Biochemist: Which surface of this Membranihabitans gluconokinase does the binder cover?

Structural biologist: A broad patch of helices, loops and a strand, mixing charged and hydrophobic side chains. Every structure and effect here comes from comparing computed models, with nothing measured.

Biochemist: The target sequence is MKHKVIYVMGVSGSGKTTIGEMVAEDLSIAFYDGDSFHSKENIAKMSAGHPLNDDDRAGWLSNINEFVVDQLQNHSVVVACSALKESYRHVLNHNISEEDRIWIYLDCDFHLIRQRMEARSHFMPPSLLQSQFDTLEIPSADLRIDMSQSLDTIHKTLRSFLQSISL

Our starting minibinder, the first reference, is NEEEELKELAKDFVELLGHPDFGGFPVAFKLLKIAKKKYGDKVIKYVKKEIKKKYKQNKEIAEILIKAIDKF

Edits are always on the binder, and the residues they contact are the target's. The first variant has L31D, K54R, K56E and L65R. L31 rests on F123, K54 pairs with D33 and D35, K56 contacts F31 and Y32, and L65 grazes I43. Does it have better affinity?

Structural biologist: No, predicted affinity is far poorer. D31 hydrogen-bonds to H122 and the F123 backbone, and R65 leans on I43, but R54 keeps only D33 and E56 has no steady partner. Losing a salt bridge and putting charges against hydrophobic side chains may both hurt.

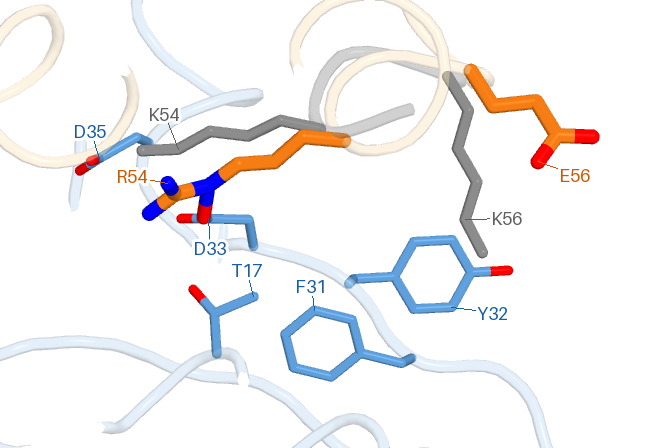
K54R and K56E near target F31, Y32, D33 and D35, with old side chains gray, new ones orange and target residues blue. Dashes in these pictures mark polar contacts in a single prediction; some don't hold up in repeat predictions, and the text doesn't count them.

Biochemist: Take G23N with K56R. G23 skims M46, G49, H50 and P51, and K56 bonds to the F31 backbone. Which way does affinity shift?

Structural biologist: Neither way; it is predicted to stay about level, so the reference stands. N23 bonds to the backbones of M46 and G49, and R56 keeps the F31 bond. The binder's P20 trades L52 for R57, and such rearrangement may offset the gains.

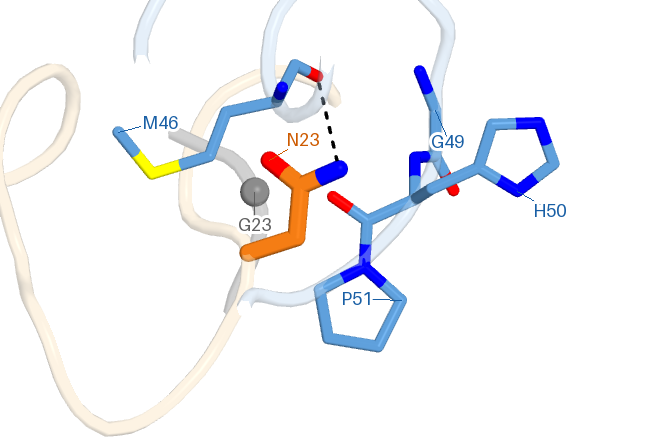
G23N beside target M46, G49, H50 and P51.

Biochemist: Consider H19D, D21N, F22E and K56R. H19 and D21 bond to Q132, D21 also pairs with R57, F22 covers L128, and K56 meets F31 and Y32. Could these boost binding?

Structural biologist: No, they likely reduce it. The binder shifts, with D19 bonding to S12 and Q132, E22 to S131, and R56 pairing with E21. Uncharged N21 makes only faint contacts, a plausible cost, though the edits can't be separated.

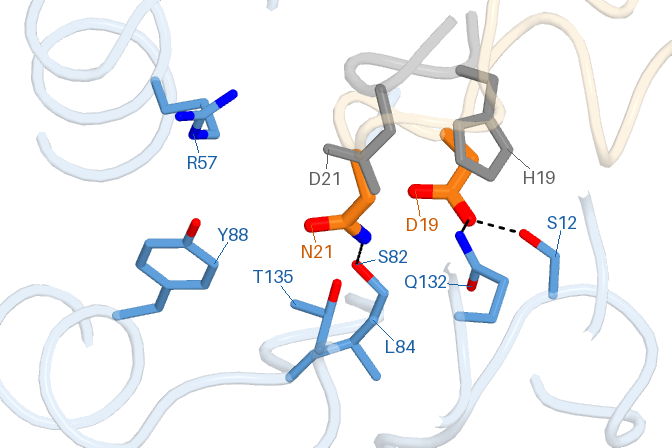
H19D and D21N among target S12, R57, S82 and Q132.

Biochemist: In L9I with Y55F, L9 brushes S121 and Y55 lies against D35 and S36. Is the binder likely to be stickier?

Structural biologist: No, likely less sticky. F55 keeps both neighbours, I9 has no stable contact, and the binder moves, losing the bond from its G18 to H38. The tyrosine hydroxyl may suit that polar patch, or the branched isoleucine may disturb the first helix.

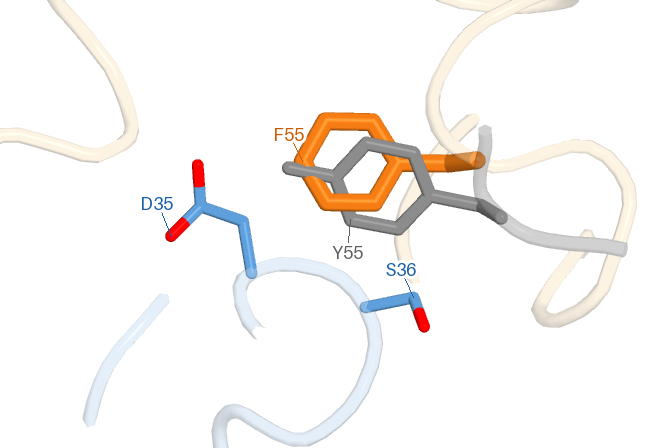
Y55F against target D35 and S36.

Biochemist: E15 bonds to S12 and the G13 backbone, while G23 sits lightly by M46 and P51. Verdict on E15Y with G23V?

Structural biologist: Predicted to be detrimental. Y15 spreads over S12, G13, M117 and M124 and bonds to Q132, while V23 grazes L128. The binder shifts, perhaps because a bulky ring replaces the carboxylate's hydrogen bonds to that loop.

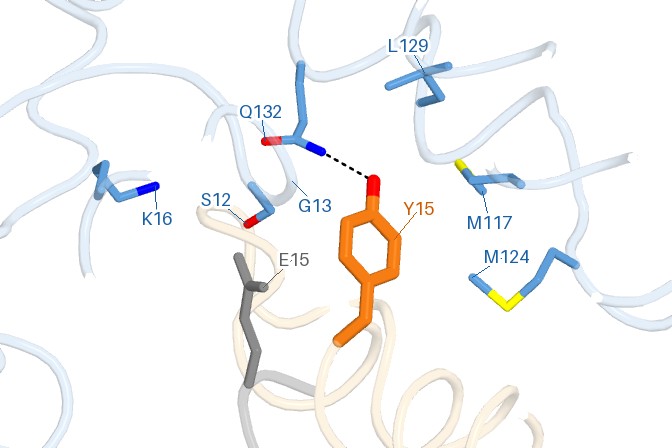
E15Y near target S12, G13, M117, M124 and Q132.

Biochemist: F22 covers L128, and Y55 contacts D35 and S36. Are F22Y and Y55H a gain, a loss or a wash?

Structural biologist: A predicted loss. H55 adds a bond to S36, but Y22 only skims L128, and the binder's G18 lets go of H38. Those lapses may outweigh the new bond.

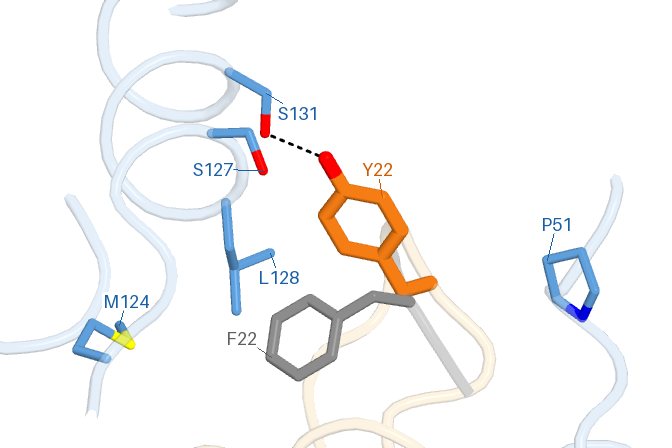
F22Y near target P51, M124 and L128.

Biochemist: Now G23N with Q57H. G23 lies loosely along the G49 loop, and Q57 touches Y32 and F37 and bonds to S36. Does affinity improve?

Structural biologist: No, the computed affinity is about equal. N23 bonds to the M46 and H50 backbones, while H57 lies against Y32, S36 and F37 without the hydrogen bonds. The binder's D21 also loses its salt bridge to R57, so gains and losses may cancel.

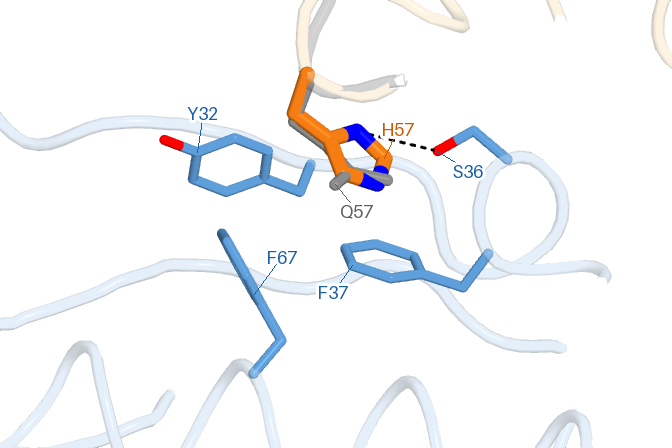
Q57H among target Y32, S36 and F37.

Biochemist: P20 nestles against L52 and W60, with a backbone bond to L52, and Y55 rests on D35 and S36. What direction do you predict for P20L with Y55Q?

Structural biologist: Steeply downward; predicted affinity drops, and the binder has no reliable placement to inspect. Proline may hold its loop in shape, and glutamine lacks tyrosine's flat ring, so either edit could be responsible.

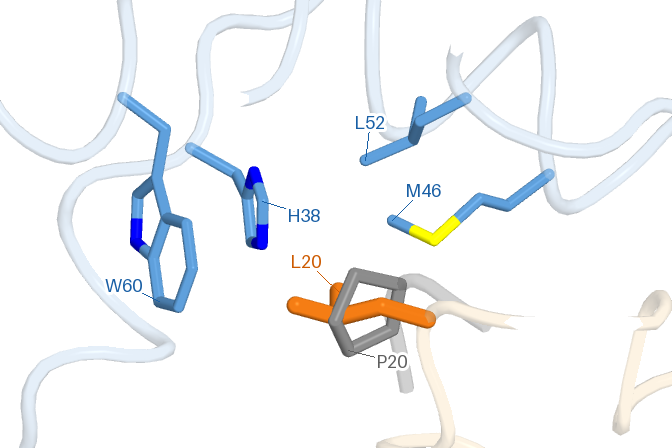
P20L with target H38, M46, L52 and W60.

Biochemist: Could L9I with F25R strengthen binding? L9 is marginally in touch with S121, and F25 lies over M46 and S47.

Structural biologist: No, it likely weakens binding greatly. I9 brushes R120. R25 keeps S47 and forms a backbone bond with M46, but no longer packs against it. A charged side chain is probably a poor substitute for a ring beside methionine, though L9I may contribute.

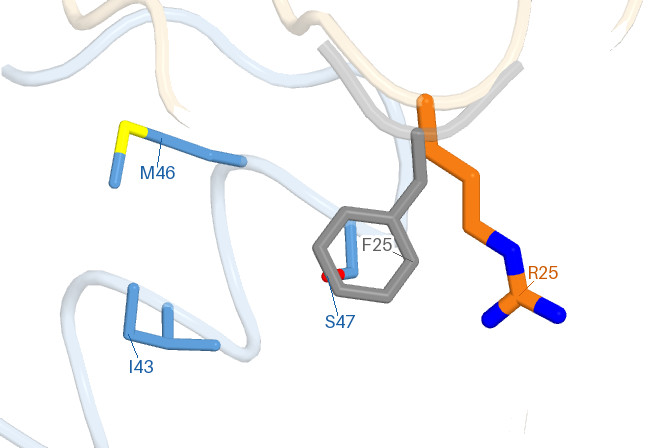
F25R near target I43, M46 and S47.

Biochemist: Would G23V with F25L make it stickier? G23 skirts the G49 loop, and F25 covers M46 and S47.

Structural biologist: No, likely less sticky. V23 turns to L128, which the binder's F22 gives up, and L25 keeps only S47. Hydrophobicity alone may be insufficient at 25, since leucine also misses M46.

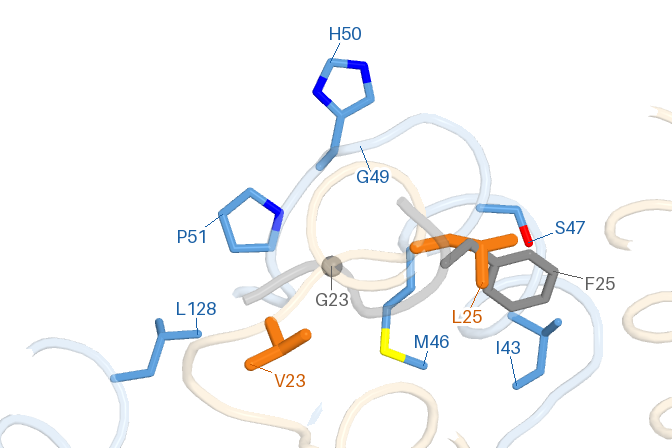
F25L and G23V with target M46, S47, P51 and L128.

Biochemist: What is the verdict on G18L, G23N, K56R and Q57H? G18 bonds to H38 through its backbone, G23 skims the G49 loop, K56 meets F31 and Y32, and Q57 meets Y32, S36 and F37.

Structural biologist: Beneficial in the prediction, and all four carry forward as the new reference. L18 keeps the H38 bond and adds hydrophobic contact with M46. N23 bonds to the G49 backbone and touches P51, R56 pairs with E21, and H57 rests on Y32. The other three edits were level in pairs, which points toward L18, but no variant isolates it.

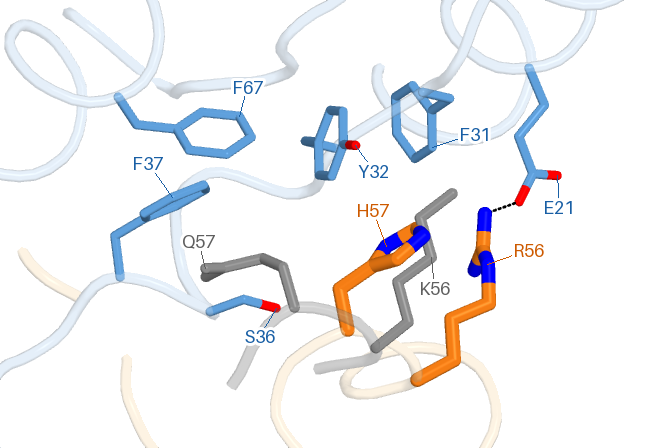
Q57H and K56R near target E21, F31, Y32 and S36.

Biochemist: F25 lies on M46 and S47, and Y39 just reaches S121. Gain, loss or wash for F25V with Y39V?

Structural biologist: A large predicted loss, with no dependable binding arrangement. Valine may be too short to cover M46, and replacing two aromatics with branched residues could unsettle the binder's second helix.

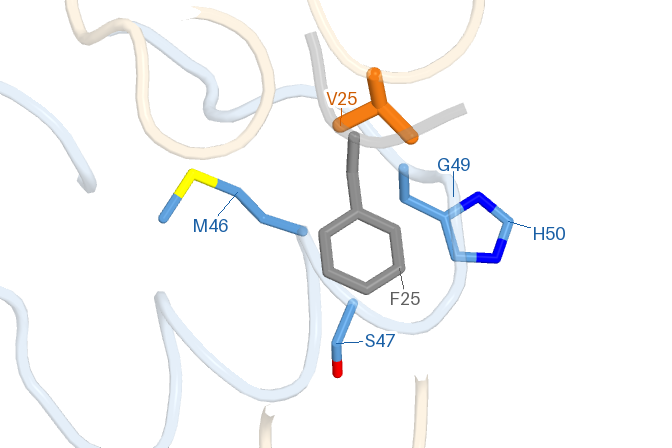
F25V beside target M46, S47 and G49.

Biochemist: L18 contacts H38 and M46, and I61 sits on S36 and I43. Do L18N and I61M give better affinity?

Structural biologist: No, much poorer affinity is predicted. M61 keeps its neighbours and adds H38, but N18 turns to D35, leaving H38 and M46. A polar amide probably can't replace leucine against methionine.

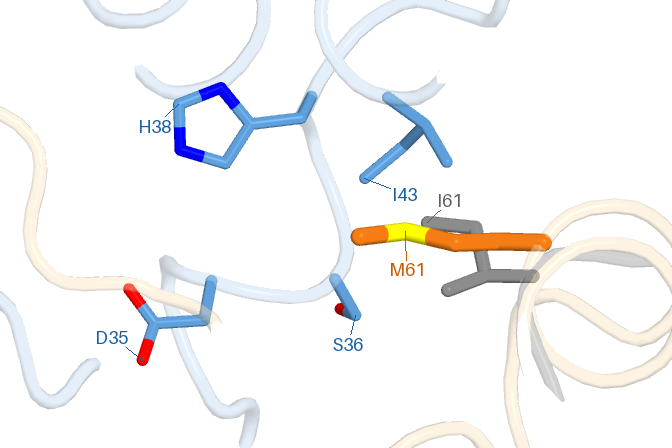
I61M among target S36, H38 and I43.

Biochemist: D12 forms a salt bridge with R120, and Y55 lies against D35 and S36. Where do D12Q and Y55R send affinity?

Structural biologist: Sharply downward in the model, which can't place the binder with any certainty. Glutamine lacks the charge to pair with R120, and arginine evidently offers no rescue despite the nearby D35.

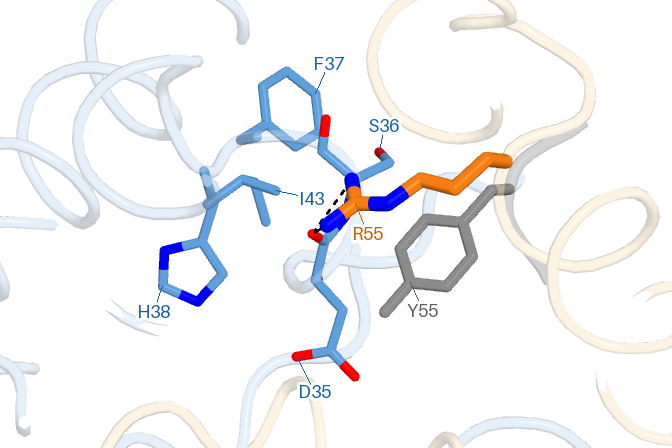
Y55R near target D35, S36 and H38.

Biochemist: Could E15Q with H57Y boost binding? In this reference E15 bonds to S12 and pairs with K16, and H57 rests on Y32.

Structural biologist: No, binding likely falls. Y57 still meets Y32, whereas Q15 only grazes S12 and G13. The edits are nearly conservative, so the missing negative charge beside K16 is the likelier cause.

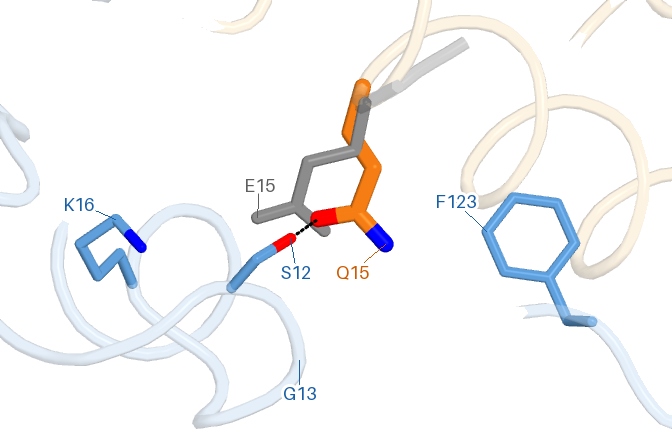
E15Q beside target S12, G13 and K16.

Biochemist: L31 touches F123, and K54 bridges D33 and D35. Are L31M and K54R likely to add stickiness?

Structural biologist: No, the variant is likely less sticky. M31 reaches H122 as well as F123, and R54 keeps both salt bridges, so those contacts don't explain it. Elsewhere, the binder's E15 and D21 lose their bonds to S12 and S82.

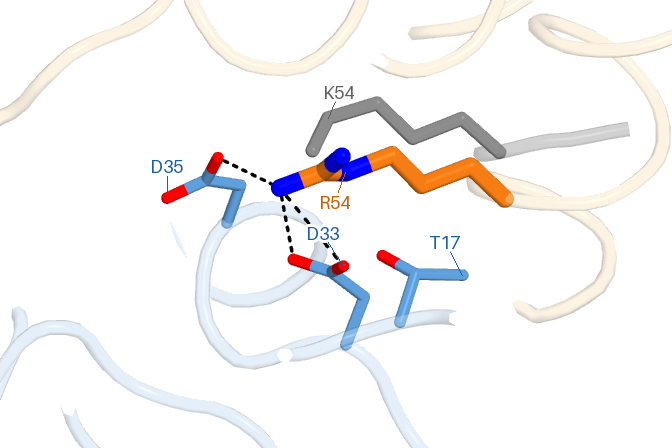
K54R with target T17, D33 and D35.

Biochemist: Your verdict on L18E, P26S, K38W and Y55K? L18 meets H38 and M46, P26 touches G49, K38 bonds to S121, and Y55 contacts D35 and S36.

Structural biologist: Predicted to be strongly detrimental, with no trustworthy pose. Glutamate at 18 would put a charge by M46 and near the target's D33 and D35, but any of the four could matter.

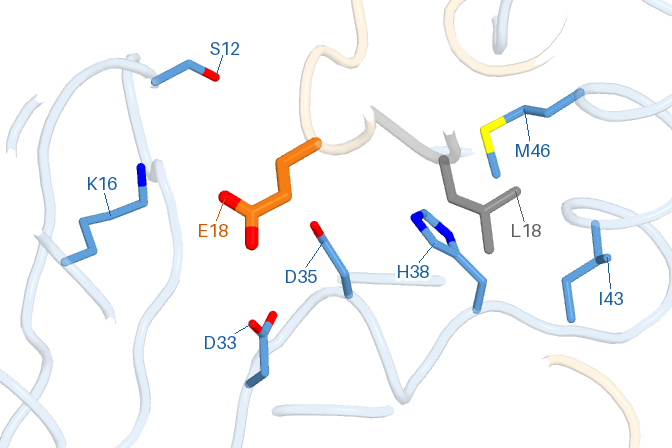
L18E, with the variant laid onto the earlier design's pose, near target D33, D35, H38 and M46.

Biochemist: And L18I, Y39S, K53I and K54Q: gain, loss or wash? L18 contacts H38 and M46, Y39 and K53 brush S121 and E21 respectively, and K54 pairs with D33 and D35.

Structural biologist: A heavy predicted loss, and the binder's position is unresolved. Removing the positive charge that faces two aspartates is a reasonable suspect, though the blame can't be assigned.

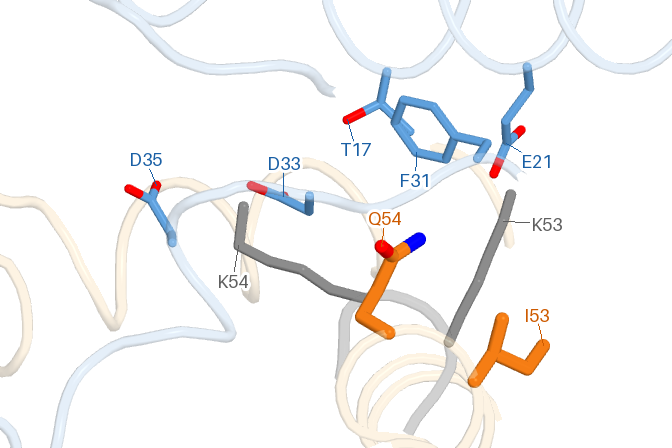
K54Q and K53I near target E21, D33 and D35.

Biochemist: H19 bonds to S12 and touches Q132, while F22 lies on L128 and Q132. Do H19S and F22D improve affinity?

Structural biologist: Yes, predicted affinity is better, and both edits are kept. S19 makes only light contact, while D22 stays against L128 and bonds to Q132. The binder's L18 also gains I43. Smaller side chains may let the loop settle, though the credit belongs to the pair.

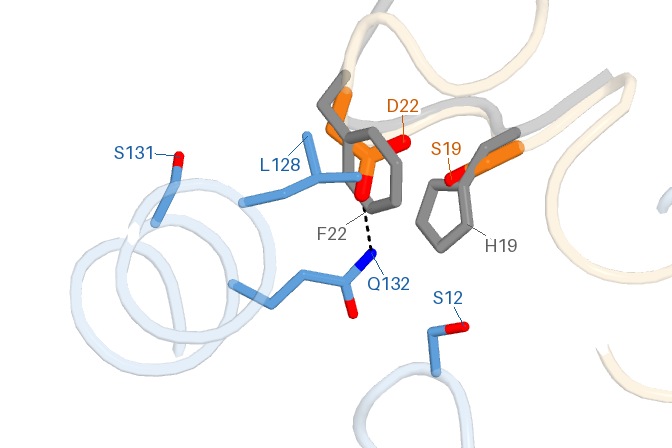
F22D and H19S near target S12, L128 and Q132.

Biochemist: Which design comes out best overall?

Structural biologist: That one, carrying G18L, H19S, F22D, G23N, K56R and Q57H. It is predicted to bind far better than the start, with a confidently modelled interface. Its sequence is NEEEELKELAKDFVELLLSPDDNGFPVAFKLLKIAKKKYGDKVIKYVKKEIKKKYRHNKEIAEILIKAIDKF

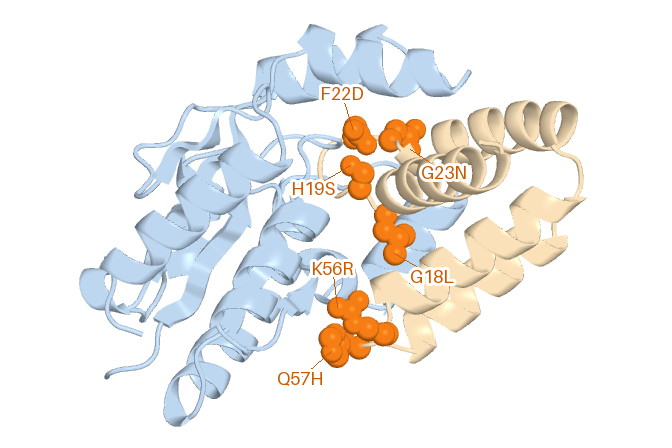
The final complex, with the target pale blue, the binder pale orange and side chains that differ from the start as orange spheres.

Biochemist: So what does this target want from a binder?

Structural biologist: The predictions favor hydrophobic cover for the target's I43 and M46, from binder L18, F25 and I61, with P20 against W60 and L31 against F123. Around these they favor matched charges: binder D12 with R120, E15 with K16, K54 with D33 and D35, and R56 with E21. Tyrosine at binder position 55 suits D35 and S36. In the binder's loop, they favor small, polar S19 and D22 together near Q132, while N23 can bond to the G49 backbone.

They argue against neutralizing binder positions 12, 15 or 54, making 18 polar, shrinking or charging F25, and replacing P20 or Y55. Every variant combines edits, so these are inferences, firmest at positions such as 25 and 55, where several different replacements accompany predicted losses.